# Antibody recognition of a Lactobacillus aggregation promoting factor

The surface covered by the antibody Fv in this study was largely helical, with arginines and lysines set among aromatic side chains. It belonged to aggregation promoting factor, a Lactobacillus surface protein, of which the sequence below may be one domain.

Target: MYLPQNEDLSLLFTALYTAHSGISNSQYRKYYGRLSASERAAKLWIAKRESGYNYHARNGKYYGRFQLDSSYLHGNYSVANQERTADRYVKGRYGSWAAAKRFWLAHNLY

Starting Fv: VH: EVQLVESGGGLVQPKGSLKLSCAASGFTFSDYDMNWVRQAPGKGLEWVARIFDKPLSYVTYYADSVKDRFTISRDDSQSMLYLQMNNLKTEDTAMYYCVRDMFAYWGQGTSVTVSS VL: DIQMTQSPASLSASVGETVTITCRASGNIDYGLAWFQQKQGKSPQLLVYNADSLKDGVPSRFSGSGSGTQYSLKINSLQPEDFGSYYCQHEGSERTTFGGGTKLEIK

Here is the predicted structure of the unmutated complex.
């Protein structure tokens, strides 16, 4: 990708954050590609709202792509741990990513 | 430092009742779902009950072995978790542990013995 | 509910040996599996979560592996402090279940 010379790199990095940013193709297939279309869409919707897909976002005790309680990550901030912990949290608490999105829409958090 | 301290265990007769308590400190108690797990003497771990936080309306789940006899509850203002145990049976004899969501933090347990 | 079948029920090994404990789930649990160590008279301690991730502070001689319905905990170079009981746990639904446990005795 060619970067324009006059753009603010902070704004450019924000504009380049996508669902594939910071994750390998094989990891994306593992954590998103195996989901049904509706579950994948809900998971990505939450990731966008919580962090803009950013695996390094920090807000107090909340960390990463899904803004999980950092105590759930046990000092492991890797892509794999964030994805697996988010999946387990959502399934245990809401049953599905679609249900988590519905909760988010009603409460502006999940 | 996260701390969970159970109390209220003891000796009770079959068909009796007992209420266990768990005092939580070192974290914002109201942010976390809570569990009870038990362990009969010389036996393995058995999950007993879960209660969700306020945004999920404190919804509860129970193991089939205790459903309709045990009631899990919480008081967020006092940072307390409870287990009301009714119609107790000898097979309810166990160490009872208070466990925070995601199971990384356990109390030391309180012992319940159900015997005639 | 998912049933967890843990084996062996008991195991004896010498210091320095490598041991493996297994856990089989009655249905696919993905990476929703944890391992706990319980020393006699103590509360369980989380060792491994998400099937293969070590909790902070757990020695690297412990490792978890597996997928689908088959999971293992491996302890390399067994140390005297490693004896005790080990439990697997399925977590990833509103209910959770533990395996039957493995008692590890050091010769």
């Amino acid at each position: 990708m060619y970067l324009p010379q006059n753009e603010d790199l902070s704004l450019l990095f924000t504009a380049l954050y996508t669902a594939h940013s910071g994750i390998s193709n094989s990891q994306y297939r593992k954590y998103y590609g195996r989901l049904s279309a509706s579950e994948r869409a809900a998971k990505l919707w939450i990731a966008k709202r919580e962090s803009g897909y950013n695996y390094h976002a920090r807000n107090g005790k909340y960390y990463g792509r899904f803004q999980l309680d950092s105590s759930y990550l046990h000092g492991n901030y890797s892509v794999a741990n964030q994805e697996r912990t988010a999946d387990r949290y959502v399934k245990g608490r809401y049953g599905s990513w679609a249900a988590a999105k519905r909760f988010w829409l009603a409460h502006n958090l999940y | 430092e996260v701390q969970l301290v159970e109390s209220g265990g003891g000796l009770v007769q079959p068909k009796g009742s007992l209420k266990l308590s768990c005092a939580a400190s070192g974290f914002t108690f109201s942010d976390y779902d809570m569990n009870w797990v038990r362990q009969a003497p010389g036996k393995g771990l058995e999950w007993v009950a879960r209660i969700f936080d306020k945004p999920l309306s404190y919804v509860t789940y129970y193991a089939d072995s205790v459903k309709d006899r045990f009631t899990i509850s919480r008081d967020d203002s006092q940072s307390m978790l409870y287990l009301q145990m009714n119609n107790l049976k000898t097979e309810d004899t166990a160490m009872y542990y208070c466990v925070r969501d995601m199971f990384a933090y356990w109390g030391q347990g309180t012992s319940v013995t159900v015997s005639s | 509910d998912i049933q967890m079948t843990q084996s062996p029920a008991s195991l004896s090994a010498s210091v320095g040996e490598t041991v493996t404990i297994t856990c089989r789930a009655s249905g696919n649990i993905d990476y929703g599996l944890a391992w706990f160590q319980q020393k006699q008279g103590k509360s369980p301690q989380l060792l491994v979560y998400n099937a293969d991730s070590l909790k902070d502070g757990v020695p690297s001689r412990f490792s978890g592996s597996g997928s689908g319905t088959q999971y293992s905990l491996k302890i390399n170079s067994l140390q005297p402090e490693d004896f005790g009981s080990y439990y697997c746990q399925h977590e990833g639904s509103e209910r959770t279940t533990f395996g039957g446990g493995t008692k590890l005795e050091i010769k």

Heavy- and light-chain residues carry the prefixes H: and L:, target residues carry none, and numbering is sequential along each chain. All structures were computed, and each effect came from comparing predicted interfaces rather than from measurement. The best design at each point served as the parent sequence for the next round.

## Round 1: Y to A at position L:49

Carrying Y to A at framework position L:49, the complex was predicted to be far less stable than with the parent sequence. The tyrosine had rested against H74 and N81 and hydrogen-bonded to N81 and the L73 backbone. Alanine has neither the ring nor the hydroxyl for this, and the variant could not be placed reliably on the target. Tyrosine stayed.

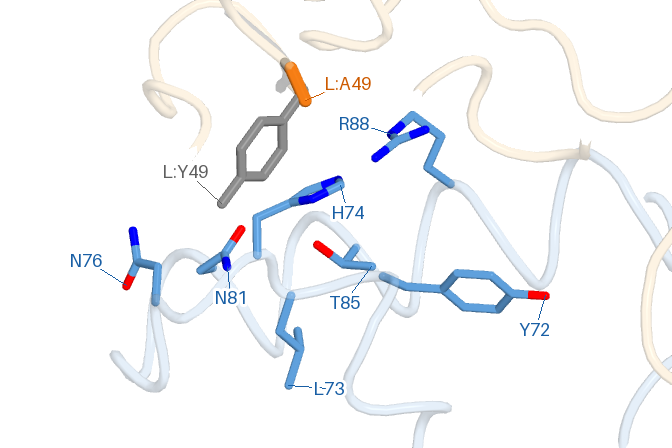
Y to A at L:49, overlaid on the earlier pose near L73, H74 and N81, with the old side chain gray, the new one orange and target residues blue. Only one of the repeated predictions is pictured each time, with dashes for its possible hydrogen bonds; only those that persist from model to model count as bonds in the text.

## Round 2: F to A at H:52, P to L at H:55, E to Y at L:91

These mutations in CDR-H2 and CDR-L3 together helped predicted binding. Alanine at H:52 gave up the phenylalanine's contact with R93, while leucine at H:55 extended the proline's contact with F103 to L109. Tyrosine at L:91 lay against R88 and G92 but forfeited the salt bridge to R88. Elsewhere, L:G92 gained a backbone hydrogen bond with target G92, and the bonds from H:D101 to Y72 and L:N50 to R88 disappeared. No single mutation could be credited, and all three were carried forward.

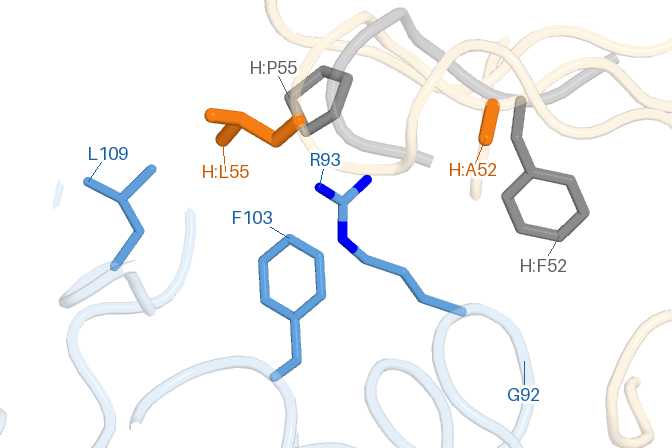
P to L at H:55 and F to A at H:52, with R93, F103 and L109.

## Round 3: L to F at H:55 and H:56

When phenylalanine was introduced at both CDR-H2 positions, the predicted verdict was severe impairment. H:L55 had touched F103 and L109, and H:L56 had nestled against R93, Y94 and F103. No dependable binding arrangement emerged, perhaps because this patch could not accommodate larger, rigid rings. Both leucines were retained.

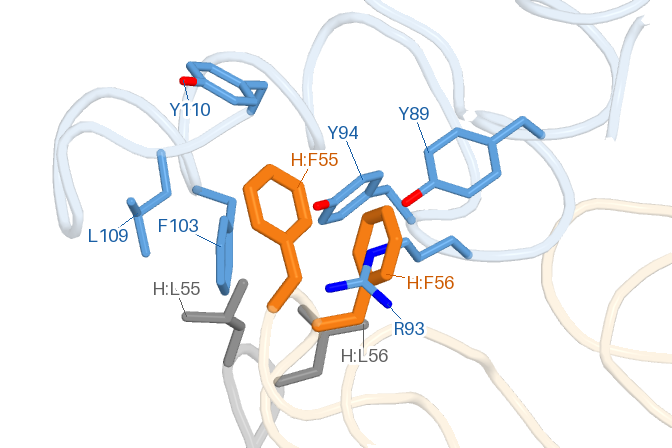
L to F at H:55 and H:56, overlaid on the earlier pose near R93, Y94, F103 and L109.

## Round 4: G to W at L:92, E to R at L:94

With both CDR-L3 mutations, the modelled complex appeared more stable than with the parent sequence. Tryptophan traded the glycine's backbone hydrogen bond for contact with D87 and K91. The glutamate had only grazed K91 and G92, whereas arginine reached Y94 and hydrogen-bonded to its backbone. H:D101 also regained its bond to Y72. The longer reach of the new side chains plausibly enlarged the interface, and the pair entered the parent sequence.

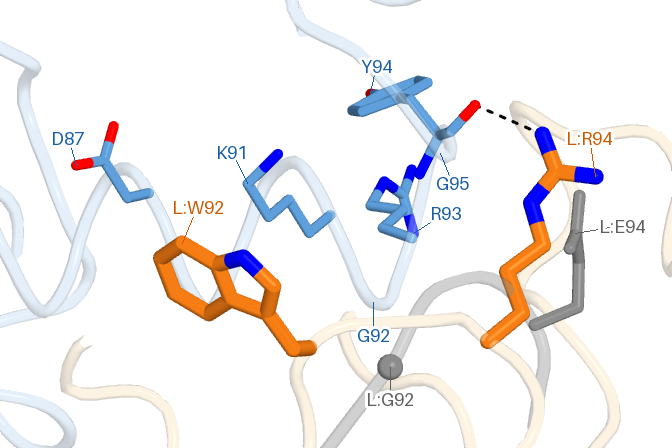
G to W at L:92 and E to R at L:94, with D87, K91 and Y94.

## Round 5: R to M at H:100, Y to V at L:49, W to Q at L:92

This combination badly hurt predicted binding. It removed the CDR-H3 arginine that hydrogen-bonded to S71, the tyrosine beside H74 and the tryptophan against D87 and K91, leaving the Fv's placement uncertain. Round 1 suggested that losing L:Y49 might have been enough, so the other mutations could not be judged. None was kept.

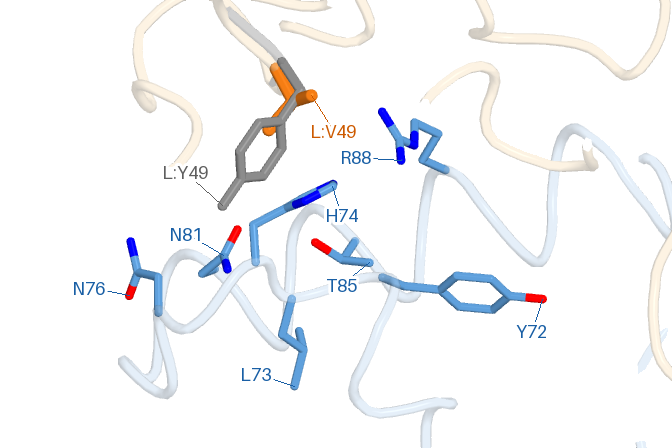
Y to V at L:49, overlaid on the earlier pose near L73, H74 and N81.

## Round 6: Y to L at H:32, M to I at H:102

With these two mutations introduced, the computed verdict was heavy impairment. H:Y32 in CDR-H1 had hydrogen-bonded to K61 and D69 and leaned on Y72, while H:M102 in CDR-H3 had fitted against Y72, R88 and Y89. Leucine lacks a hydroxyl, and branched isoleucine is less adaptable than methionine. Either could explain why no trustworthy complex was obtained, and the pair was dropped.

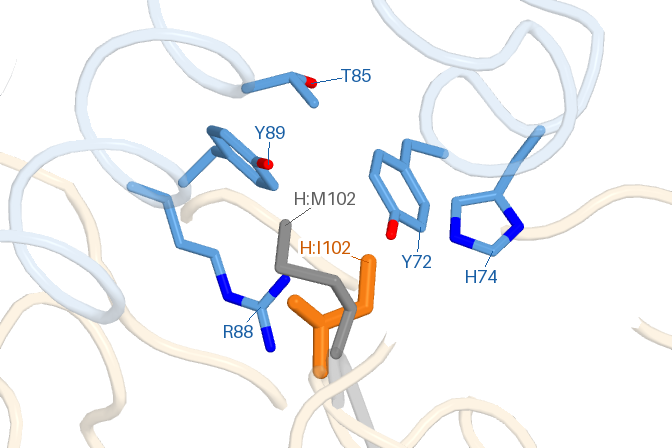
M to I at H:102, with Y72, R88 and Y89.

## Round 7: Y to G at H:32, L to W at H:56, Y to Q at L:91

Carrying these three mutations, the complex was predicted to be much less stable, and its geometry was left undetermined. Glycine stripped away the side chain serving K61, D69 and Y72, tryptophan added bulk beside Y94 and F103, and glutamine replaced the ring against R88. The result echoed rounds 3 and 6 without isolating a cause. The parent sequence stood.

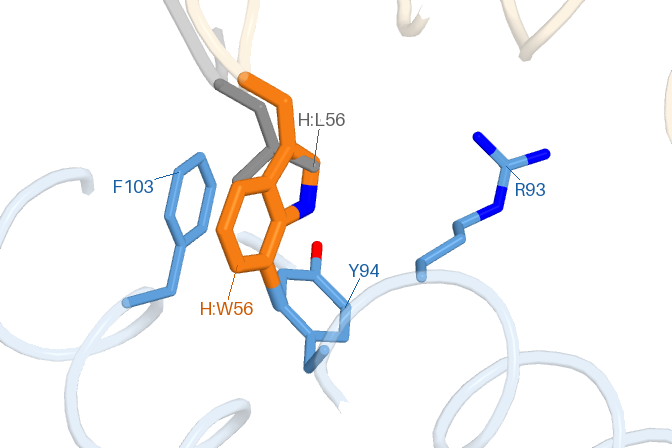
L to W at H:56, with R93, Y94 and F103.

## Round 8: D to G at H:33, Y to L at L:49

These changes strongly hurt modelled binding and were discarded. Glycine in CDR-H1 lost the aspartate's salt bridge to R93. Leucine still touched H74 but lost the hydrogen bonds to N81 and the L73 backbone. The contacts of H:L55 with L109 and H:D101 with Y72 also vanished. Polar anchoring had been removed on both chains, and either loss may have mattered.

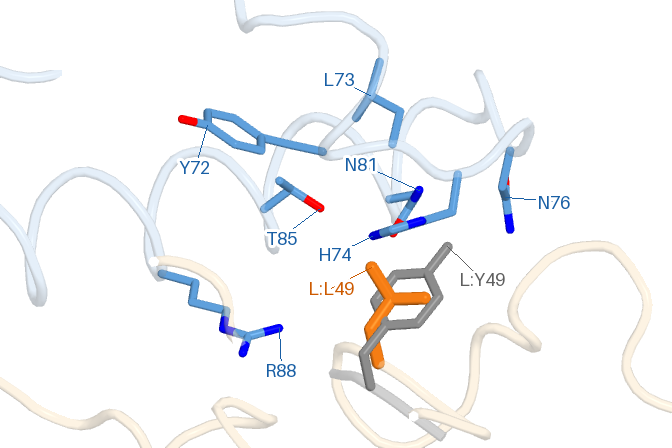
Y to L at L:49, with L73, H74 and N81.

## Round 9: R to Y at H:50, M to D at H:102

Once these mutations were introduced, the expected result was impairment. Tyrosine at H:50 in CDR-H2 merely brushed G92 and R93, as arginine had. Aspartate at H:102 still touched Y72 and formed a backbone hydrogen bond to R88, but lost the methionine's packing against R88 and Y89. H:L55 also left L109. A short, charged side chain probably suited this partly aromatic site poorly, though it was not tested alone. Neither mutation was adopted.

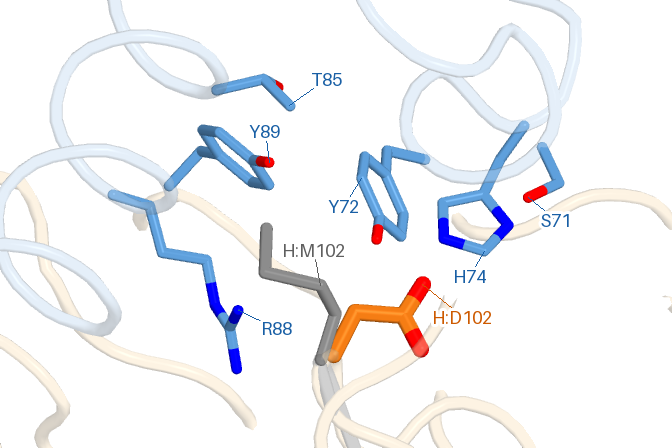
M to D at H:102, with Y72, R88 and Y89.

## Round 10: Y to E at position L:91

With glutamate restored at L:91, the predicted complex appeared more stable than with the parent sequence. Like tyrosine, it lay against R88, but it also formed a salt bridge. L:N50 recovered its hydrogen bond to R88 and L:W92 gained contact with it, while H:D101 lost Y72 and L:N50 lost its backbone bond to R84. Charge pairing at R88 seemed to outweigh those losses, implying that round 2 may have improved despite its tyrosine. Glutamate was carried forward.

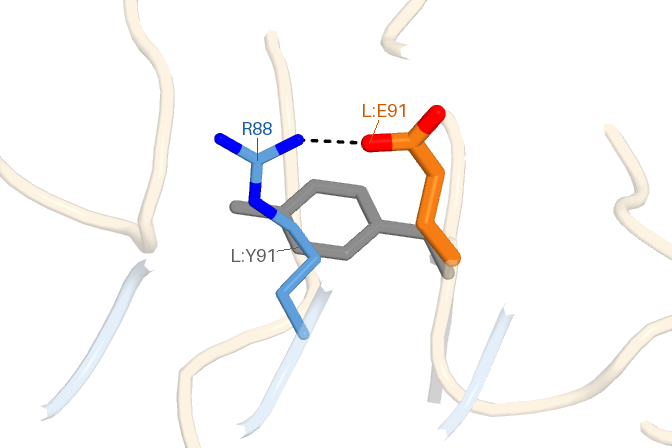
Y to E at L:91, with R88.

## Round 11: R to Q at position L:94

This mutation was roughly neutral for predicted binding. The arginine, by then resting against R93, gave way to a glutamine that only skimmed the stretch from K91 to G95, and L:Y49 lost contact with N81. A positive charge at L:94 therefore seemed unnecessary, although the parent sequence kept its arginine.

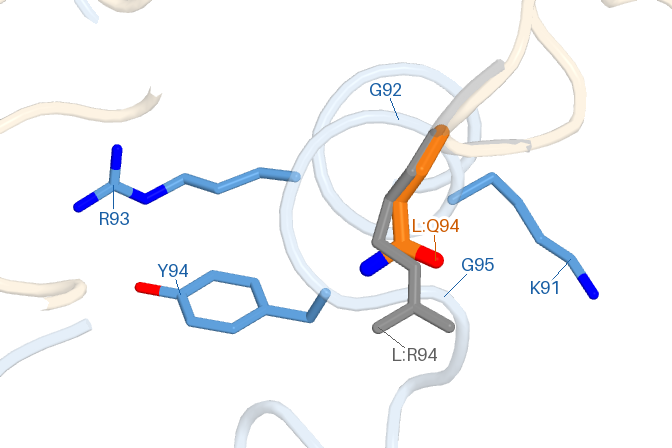
R to Q at L:94, with the target stretch from K91 to G95.

## Round 12: Y to D at L:31, N to D at L:50

When aspartate was introduced at both positions, the predicted verdict was impairment. In CDR-L1, it lost the tyrosine's contacts with target Y31, R84 and D87. In CDR-L2, it formed a salt bridge to R88 but gave up the asparagine's hydrogen bonds to N81 and T85. L:E91 lost its own bridge to R88, so the new acid apparently displaced an existing partner. Both mutations were set aside.

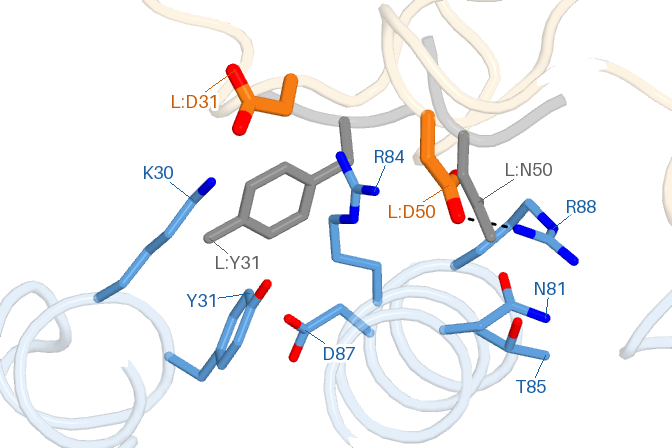
Y to D at L:31 and N to D at L:50, with target Y31, N81, R84, T85, D87 and R88.

## Round 13: L to P at H:55, D to Y at H:101

Carrying this pair, the complex was computed to be more stable than with the parent sequence. Proline preserved the leucine's contacts with F103 and L109. In CDR-H3, an aspartate that had hardly reached Y72 and Y89 became a tyrosine lying against Y89 and R93. H:R50 gained a hydrogen bond to the G92 backbone, while L:Y49 lost N81. The new ring offered a plausible explanation, but its effect was not separated from the proline's. Both were adopted.

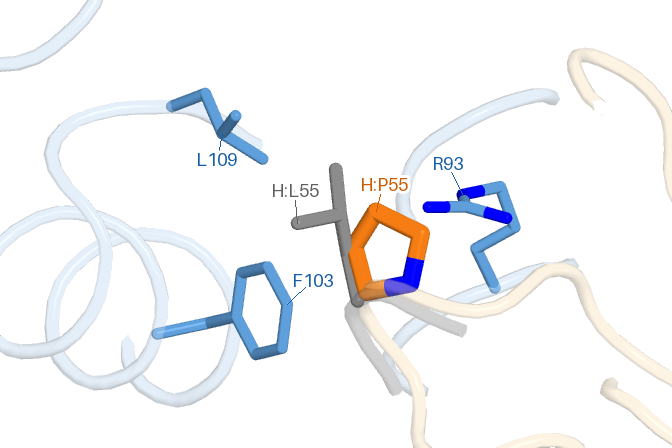
L to P at H:55, with R93, F103 and L109.

## Round 14: D to Y at H:53, S to N at L:93

These mutations greatly hurt predicted binding. Tyrosine in CDR-H2 touched and hydrogen-bonded to R93 but could not reproduce the aspartate's salt bridge. Asparagine in CDR-L3, like serine, stayed at the fringe of K91 and G92. H:Y101 also lost R93, and L:R94 lost its bond to the Y94 backbone. Disruption around R93 may have contributed, but the asparagine could not be cleared. Neither was retained.

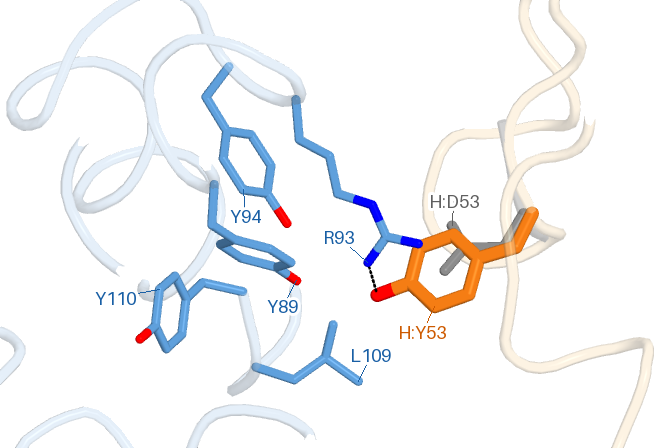
D to Y at H:53, with Y89, R93 and Y94.

## Round 15: S to R at position L:93

With arginine introduced here alone, the modelled verdict was severe impairment. Both side chains made only glancing contact with K91 and G92, and L:Y49 even regained N81, so the contacts did not explain the decline. Together with round 14, this suggested that L:93 might tolerate larger side chains poorly. Serine remained.

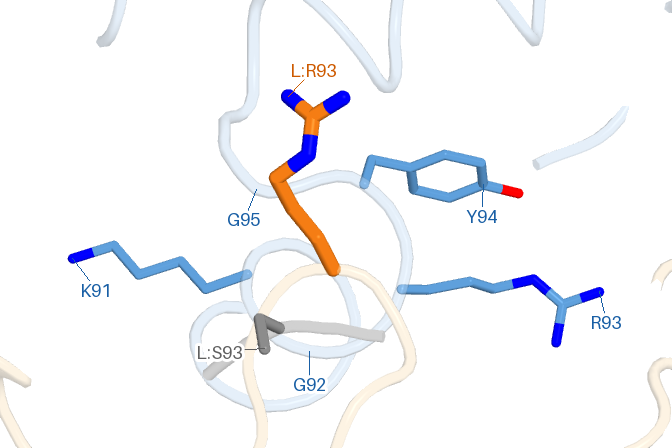
S to R at L:93, with the old binder overlaid on the new pose near K91 and G92.

## The resulting design

The best design came from round 13. It had a confidently modelled interface and was predicted to bind far better than the starting Fv. Its net mutations were F to A at H:52, D to Y at H:101, G to W at L:92 and E to R at L:94.

Final Fv: VH: EVQLVESGGGLVQPKGSLKLSCAASGFTFSDYDMNWVRQAPGKGLEWVARIADKPLSYVTYYADSVKDRFTISRDDSQSMLYLQMNNLKTEDTAMYYCVRYMFAYWGQGTSVTVSS VL: DIQMTQSPASLSASVGETVTITCRASGNIDYGLAWFQQKQGKSPQLLVYNADSLKDGVPSRFSGSGSGTQYSLKINSLQPEDFGSYYCQHEWSRRTTFGGGTKLEIK

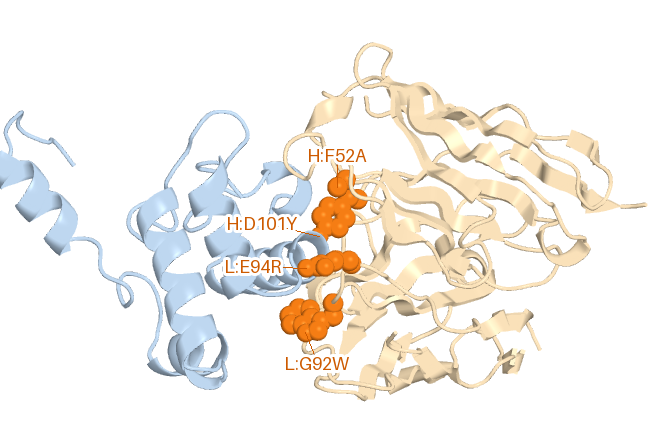
The whole final complex, with the target pale blue, the binder pale orange and side chains differing from the start as orange spheres.

## What the target wanted from a binder

The predictions favored an interface organized around R88 and R93, each met by both acidic and packing partners. R88 paired with glutamate at L:91, supported by L:N50, L:W92 and H:M102. R93 paired with aspartates at H:33 and H:53, alongside H:L56 and H:Y101.

Around these centers, the favored design had tyrosines at L:49 against H74, H:32 against K61, D69 and Y72, and L:31 against R84 and D87. Proline or leucine suited H:55 beside F103 and L109, and L:94 accepted arginine or glutamine.

The clearest changes to avoid, each tested alone, were alanine at L:49, arginine at L:93 and tyrosine in place of glutamate at L:91. Combined mutations also argued, less directly, against aromatic bulk at H:55 and H:56, replacing H:Y32 or H:M102, and removing the acids facing R93. Despite the basic surface, the predictions did not favor new aspartates that displaced existing packing or hydrogen bonds.